Engineer: Which surface of the target does the binder cover? The target is a DUF2470 domain-containing protein from Cyanophyceae, and the binder is a nanobody. Both are numbered straight along the chains as shown.
Target sequence: MSEPITTTISDRICKHMNEDHSEAIVLYAKVFGNTPEAETAQMINIDPEGMNLSVQIKGETIPIRVTFDHPLKDAEDAHHTLIDMVKQARKS
Starting nanobody sequence: QVQLVESGGGLVQAGGSLRLSCAASGSLRGVDSEGWYRQAPGKQRELVAAILWFDLIKYADSVKGRFTLSRDNAKNTVYLQMNSLKPEDTAVYYCNVEGPYTYWGQGTQVTVSS

This is the structural model for those sequences.
Amino acid sequence: MSEPITTTISDRICKHMNEDHSEAIVLYAKVFGNTPEAETAQMINIDPEGMNLSVQIKGETIPIRVTFDHPLKDAEDAHHTLIDMVKQARKS
Amino acid sequence: QVQLVESGGGLVQAGGSLRLSCAASGSLRGVDSEGWYRQAPGKQRELVAAILWFDLIKYADSVKGRFTLSRDNAKNTVYLQMNSLKPEDTAVYYCNVEGPYTYWGQGTQVTVSS
């Protein structure tokens, strides 16, 4: 059974995304965070309603909140949702 | 291109064990999932086990507790340890990688005799 989005699960998701999918995080900021100038970004935490990003623009770091179009049920839902979002962002 | 090379299938008695291997040639960066599907004669191909993002592993209900999926990052290889095998586990097992493209192995036969 997949786990709800607790602090521990959030840390695990963020670690994976920051280590293996850093380019996707930039796209989330650009497209869903309405921050087209984003150069780099890190996922700080994730909860059922959205994710908090740390975004770098010309040497400055700003916090960006991206909300999901549905409350995430668990980590498996986060997997599918984050994949769908990056695919949508790449089509734009 | 990614090529998937499967090994480890064969004939085994019920209650026995087999370990399937799927070695990938090429980069697996950006993949969505890695795992195994199976197809018995006259049935549709079904998920057995997959490694998702965040190191999540999903198992079909019929194999939970008996099968274990694991990954050796250094060898770029995914293993399916199949314990307590039953005749209904008899099928062709296919390695699968999903990402920007979908890749399948050619399949390996697993036959579990009574």

Analyst: It covers a mostly helical face. I13, M17, A75, A78, L82 and I83 supply greasy surface, H16, H21 and H79 are histidines that can both pack and hydrogen-bond, and R12, E19, D20, E76, K87 and R90 bring charge. H21 sits in a loop. Every structure and every effect on binding discussed here is the output of a prediction model, not a laboratory measurement.

Engineer: I'll call the best design so far the template, starting with the sequence above. Does F54Y, in CDR2, compromise binding relative to the template?

Analyst: Yes, the prediction is that it compromises it, so the template stands. The binder's F54 packs against the target's I13, H16, M17, A78, H79 and L82, while its backbone hydrogen-bonds to R12. With Y54 the model gives no pose reliable enough to read contacts from. A likely reason is that Y adds a polar hydroxyl to a ring in largely greasy surroundings.

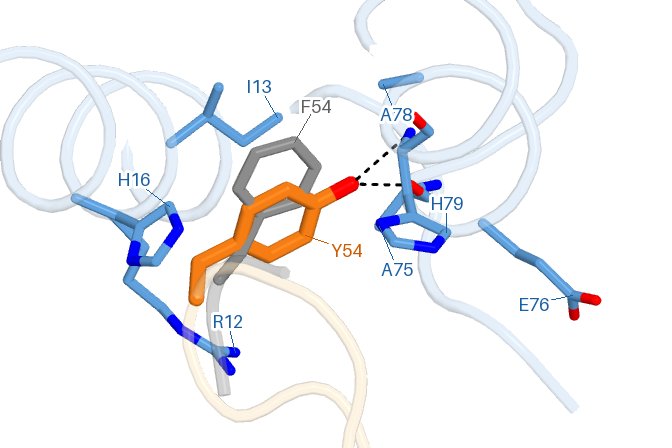
F54Y, with the old side chain in gray, the new one in orange and target residues including I13, H16 and H79 in blue. The close-ups each come from a single predicted structure, whose polar contacts are dashed; the text counts only contacts that most of the models share.

Engineer: How's binding affected by G30R in CDR1 together with L56F in CDR2?

Analyst: Negatively, and by a wide margin in the prediction; the template is unchanged. G30 makes only marginal contact with the target's H21, whereas L56 packs on A75 and E76. Neither new residue is placed with confidence. F is bulkier than L and R adds size and charge, so either might be the cause, and the pair can't separate them.

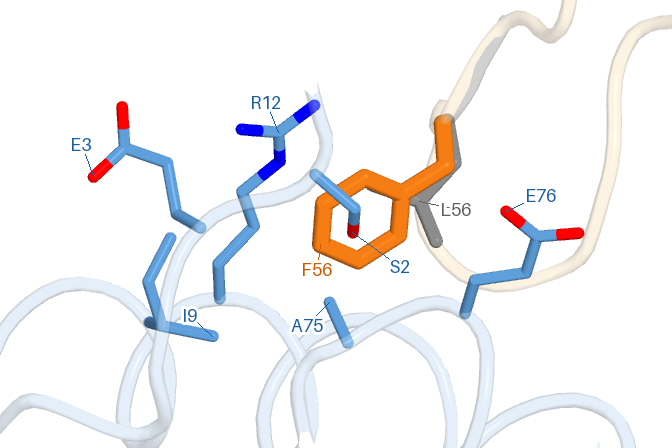
L56F laid onto the earlier design's pose, near target residues R12, A75 and E76.

Engineer: Gain, loss or no change from D55Y, also in CDR2?

Analyst: Loss, as predicted, and the template stays. D55 has no steady contact with the target, so there is no lost partner to point to, and the model can't settle Y55 reliably. Y is larger than D and lacks its charge, but the contacts don't say which matters.

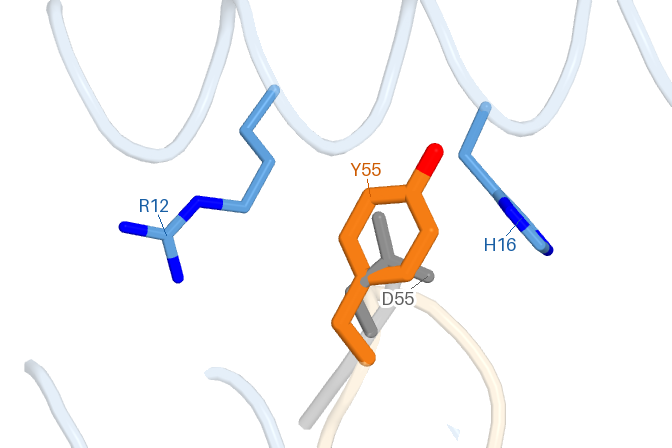
D55Y beside target residues R12 and H16.

Engineer: I'm deciding whether to order the mutant carrying G30T and L56R. Does it bind better or worse than the template?

Analyst: Worse; binding is expected to drop sharply, and the template holds. L56 rests on the target's A75 and E76, and G30 only grazes H21. An R at 56 could in principle attract the acidic E76, yet no trustworthy pose shows it doing so. The long charged side chain may suit this spot poorly, though G30T could also contribute.

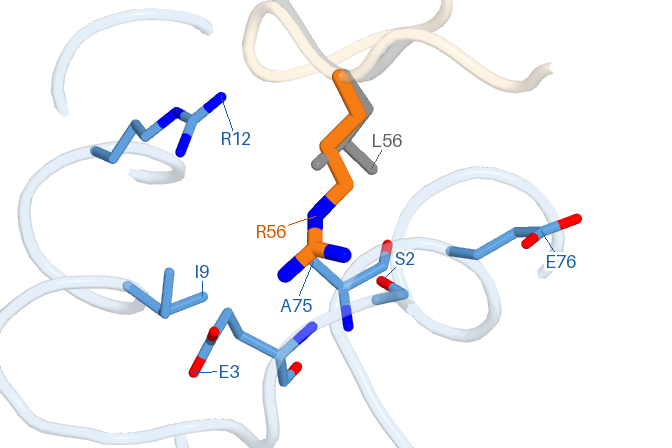
L56R laid onto the earlier design's pose, near target residues R12, A75 and E76.

Engineer: Can you tell me whether L56S, on its own, is better, worse or the same as the template?

Analyst: Worse, by prediction, so the template carries on. This single swap tests the position directly. L56 offers a greasy side chain to the target's A75 and to E76; S56 is small and polar, and its placement is uncertain. Lost hydrophobic bulk is the likely reason.

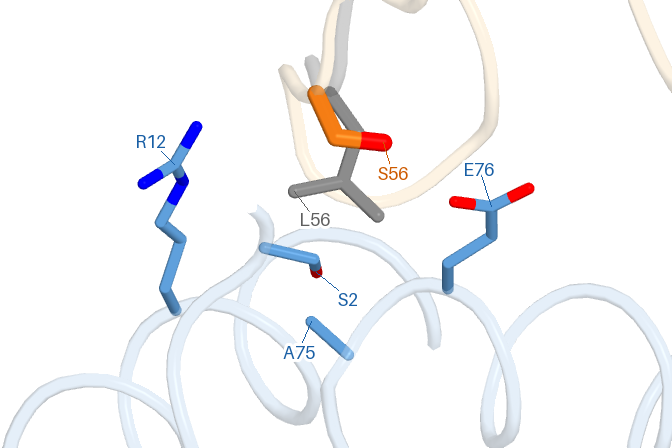
L56S laid onto the earlier design's pose, near target residues A75 and E76.

Engineer: Does W53T, in CDR2, compromise binding relative to the template?

Analyst: Yes, it's predicted to, and the template remains. W53 spreads over the target's H16, M17, H21, H79, L82 and I83, and its backbone hydrogen-bonds to H79. T53 yields no dependable pose. T is probably too short to cover the same ground.

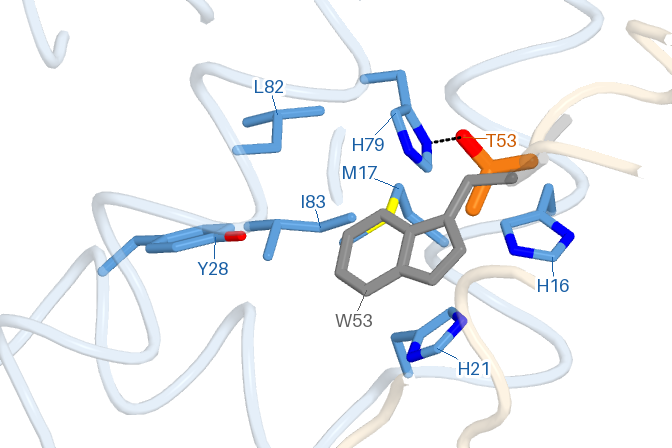
W53T among target residues H16, M17, H21, H79, L82 and I83.

Engineer: How's binding affected by W53F, which keeps an aromatic ring there?

Analyst: Negatively, according to the prediction, so W53 stays in the template. W53 has the same broad packing and backbone hydrogen bond as before, but F53 can't be positioned reliably. F is smaller than W, though still large and greasy, so the contacts don't really explain the loss.

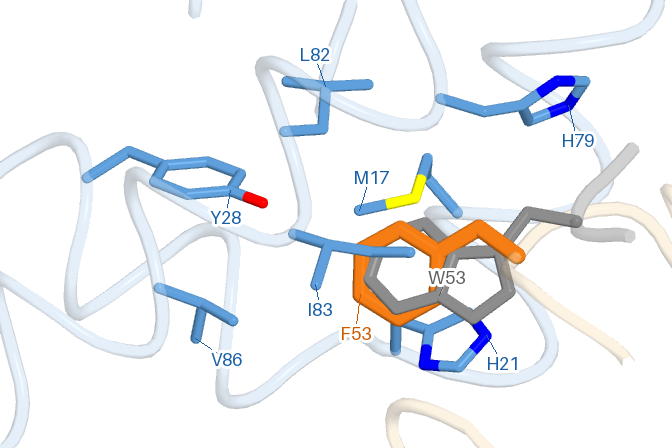
W53F among target residues M17, H21, H79, L82 and I83.

Engineer: Gain, loss or no change from L52H, at the start of that CDR2 stretch?

Analyst: Loss, and a large one in the prediction; the template is kept. L52 packs on the target's E76 and H79. H52 has no confidently modelled position. H is more polar than L, which probably costs hydrophobic packing.

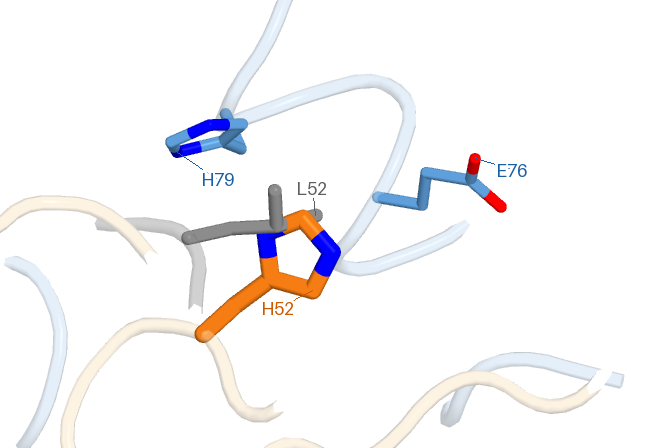
L52H beside target residues E76 and H79.

Engineer: I'm deciding whether to order the D32S mutant, changed in CDR1. Does it bind better or worse than the template?

Analyst: Neither; predicted binding is about the same, so D32 stays in the template. D32 packs on the target's I83, and S32 does likewise. Removing the negative charge makes little difference, which suggests that charge isn't doing much here.

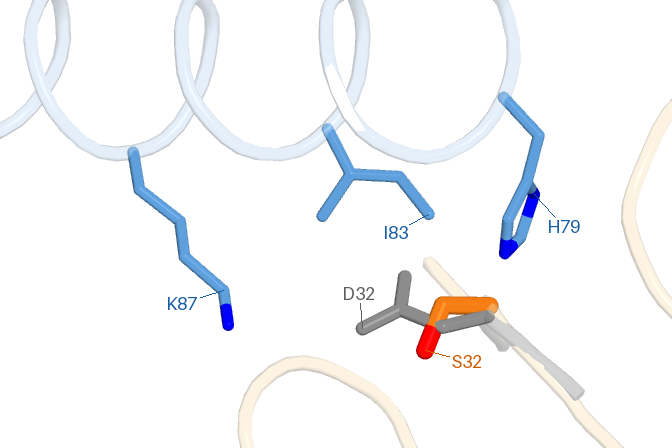
D32S near target residues H79, I83 and K87.

Engineer: Is L56T better, worse or the same as the template?

Analyst: Worse, the model predicts, and the template keeps L56. That L packs on the target's A75 and E76, while T56 has no pose worth interpreting. T is smaller and more polar than L, so weaker hydrophobic packing is again a reasonable inference.

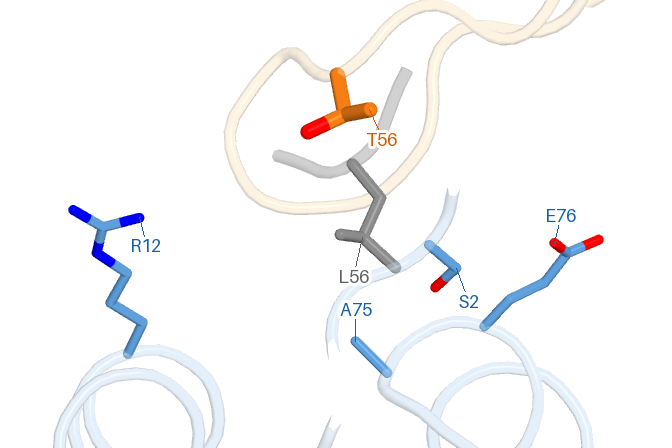
L56T near target residues R12, A75 and E76.

Engineer: Does F54N compromise binding relative to the template?

Analyst: Yes, severely, in the prediction, and the template keeps F54. Its ring packs among the target's I13, H16, M17, A78, H79 and L82, with a backbone hydrogen bond to R12. N54 finds no well-supported place. It is smaller, polar and not aromatic, so it probably can't replace that packing.

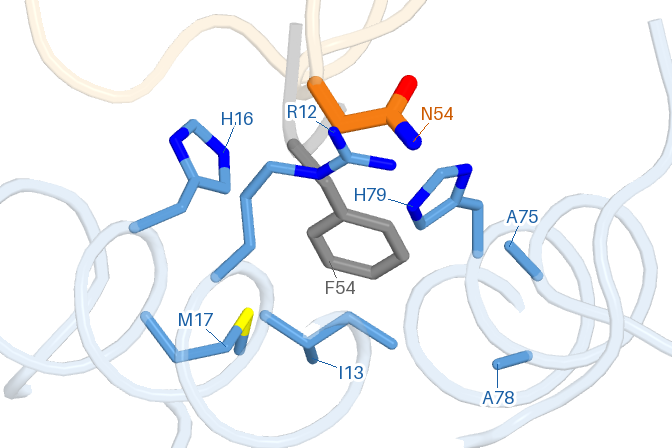
F54N among target residues I13, H16, M17, A78 and H79.

Engineer: How's binding affected by W53Q?

Analyst: Positively, in the prediction, so Q53 enters the template. W53's wide packing gives way to hydrogen bonds from Q53 to the target's H16, H21 and H79, with packing on H16 and H79. The backbone hydrogen bond to H79 survives, while nearby F54 loses its contact with L82. Q's polar side chain probably suits this cluster of histidines.

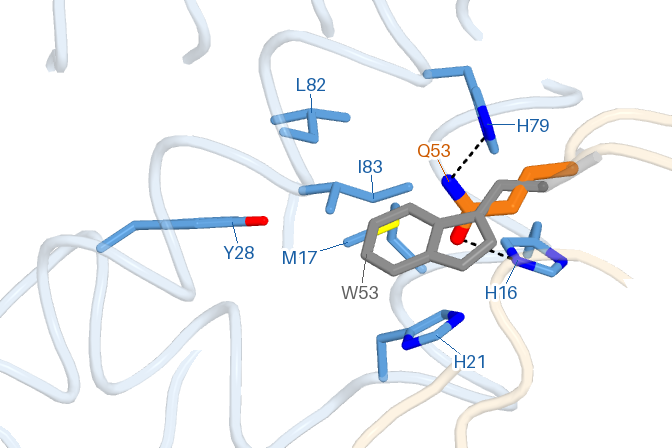
W53Q among target residues H16, M17, H21, H79 and I83.

Engineer: With Q53 in place, gain, loss or no change from L52N?

Analyst: Loss, predicted to be large; the Q53 template stands. L52 still packs on the target's E76 and H79, and N52 can't be placed with confidence. Swapping a greasy side chain for a polar one likely weakens that packing.

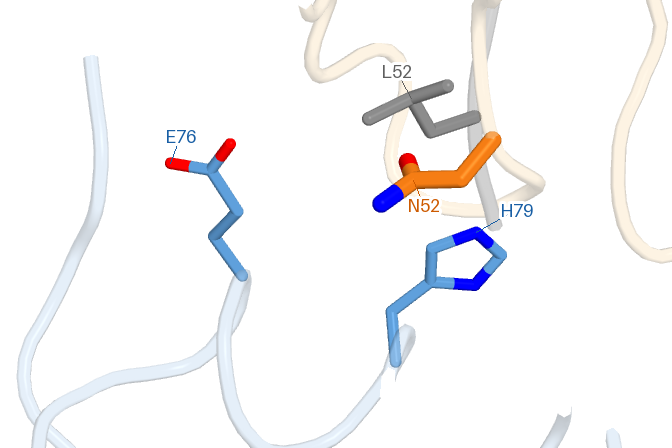
L52N beside target residues E76 and H79.

Engineer: I'm deciding whether to order the D32Y mutant. Does it bind better or worse than the template?

Analyst: Better; binding is predicted to improve, so Y32 joins Q53 in the template. D32 touches only the target's I83, whereas Y32 packs on both H21 and I83. The larger aromatic side chain probably accounts for the added contact.

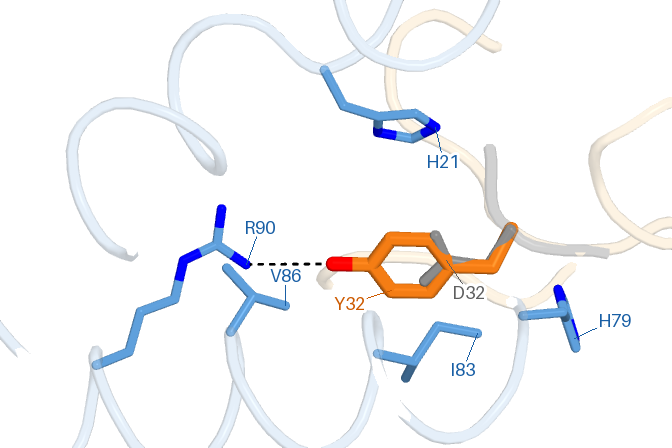
D32Y near target residues H21, H79, I83 and R90.

Engineer: Is the mutant combining L52D and F54W better, worse or the same as the template?

Analyst: Much worse, by prediction, and the template is unaltered. L52 packs on the target's E76 and H79; F54 packs on I13, H16, M17, A78 and H79. Neither replacement has a reliable pose. D52 could repel the like-charged E76, and W54 is bulkier than F, but the blame can't be divided.

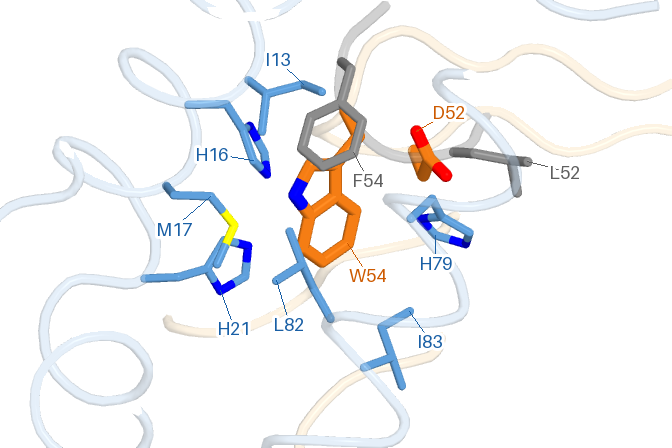
L52D and F54W laid onto the earlier design's pose, near target residues I13, H16, M17 and H79.

Engineer: Does pairing Y32S with F54D compromise binding relative to the template?

Analyst: Yes, heavily, in the model's prediction, so Y32 and F54 both stay. Y32 packs on the target's H21 and I83, and F54 on I13, H16, M17, A78 and H79. Neither S32 nor D54 is confidently placed. Both swaps remove an aromatic ring, which may explain the drop, though their shares remain unknown.

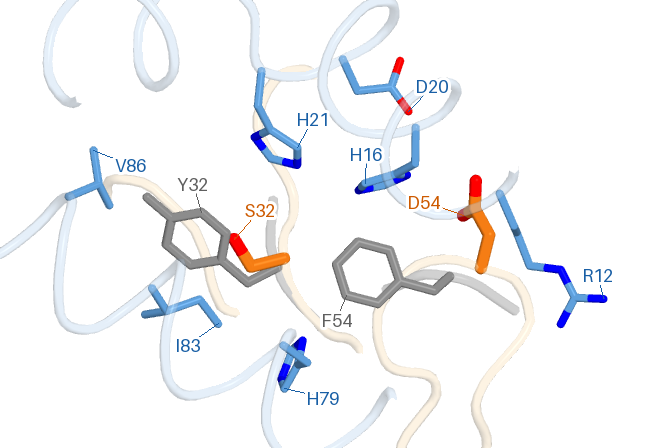
Y32S and F54D laid onto the earlier design's pose, near target residues H16, H21, H79 and I83.

Engineer: How's binding affected by L56I?

Analyst: It isn't, really; the prediction is about level, and the template keeps L56. Both L56 and I56 pack on the target's A75 and E76. The two are similar in size and greasiness, so the near-tie makes sense.

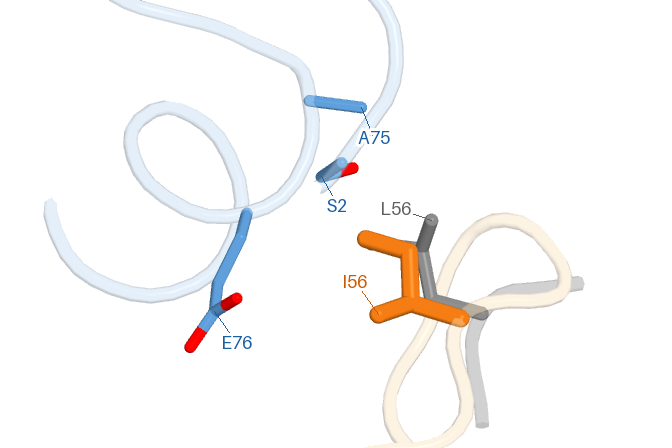
L56I beside target residues A75 and E76.

Engineer: Gain, loss or no change from Q53M in CDR2 plus T102D in CDR3?

Analyst: Gain, as predicted, and both swaps enter the template. M53 gives up Q53's side-chain hydrogen bonds but packs on the target's H16, M17, H21, H79 and I83, keeping the backbone bond to H79. Neither T102 nor D102 has a steady target contact, yet the binder's E98 gains a salt bridge to K87. M's greasy side chain plausibly helps, but the pair doesn't show which swap earns the gain.

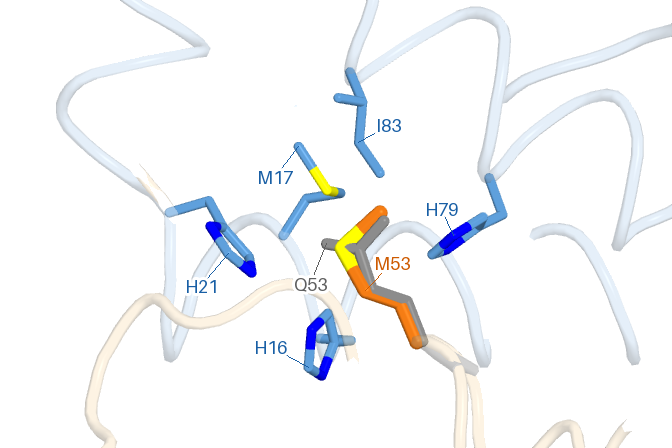
Q53M among target residues H16, M17, H21, H79 and I83.

Engineer: Which design is best overall, and what does it teach?

Analyst: The best is this template, with Y32, M53 and D102, predicted to bind far better than the starting nanobody.
Final nanobody sequence: QVQLVESGGGLVQAGGSLRLSCAASGSLRGVYSEGWYRQAPGKQRELVAAILMFDLIKYADSVKGRFTLSRDNAKNTVYLQMNSLKPEDTAVYYCNVEGPYDYWGQGTQVTVSS

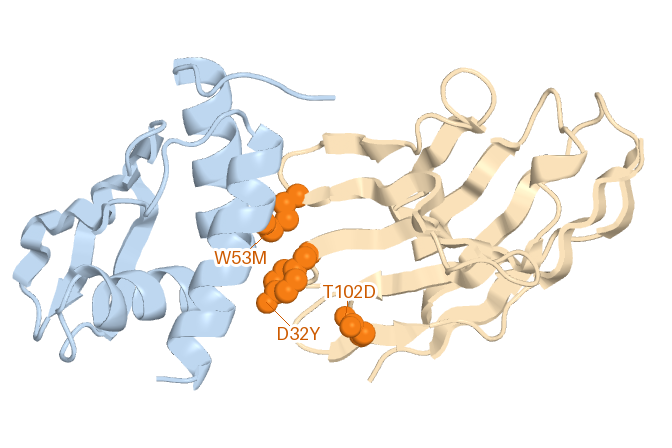
The whole final complex, with the target in pale blue, the binder in pale orange and the side chains that differ from the start as orange spheres.

Engineer: So what does this target want from a binder?

Analyst: The predictions favor a greasy CDR2 core. Keep F at 54: Y and N each lose alone, while W and D fail in pairs that can't be untangled. Keep L at 52, since H and N lose heavily and D fails alongside F54W; other greasy residues there are untested. At 56, use L or I against A75 and E76. S and T lose, and F and R fare badly in company with changes at 30.

Position 53 is subtler. Q beats W, and M does well alongside T102D, but T and F lose to W, so neither greasiness nor polarity alone is a sufficient rule. At 32, Y is favored for reaching H21 and I83, and in the final model it also hydrogen-bonds to R90; D and S are about equal.

For charge, K58 forms a salt bridge with the target's E76, and E98 forms one with K87. Both are worth keeping, though neither residue has been varied. Leave D55 alone, since Y loses there without a clear explanation. The separate effects of G30 swaps and T102D remain open.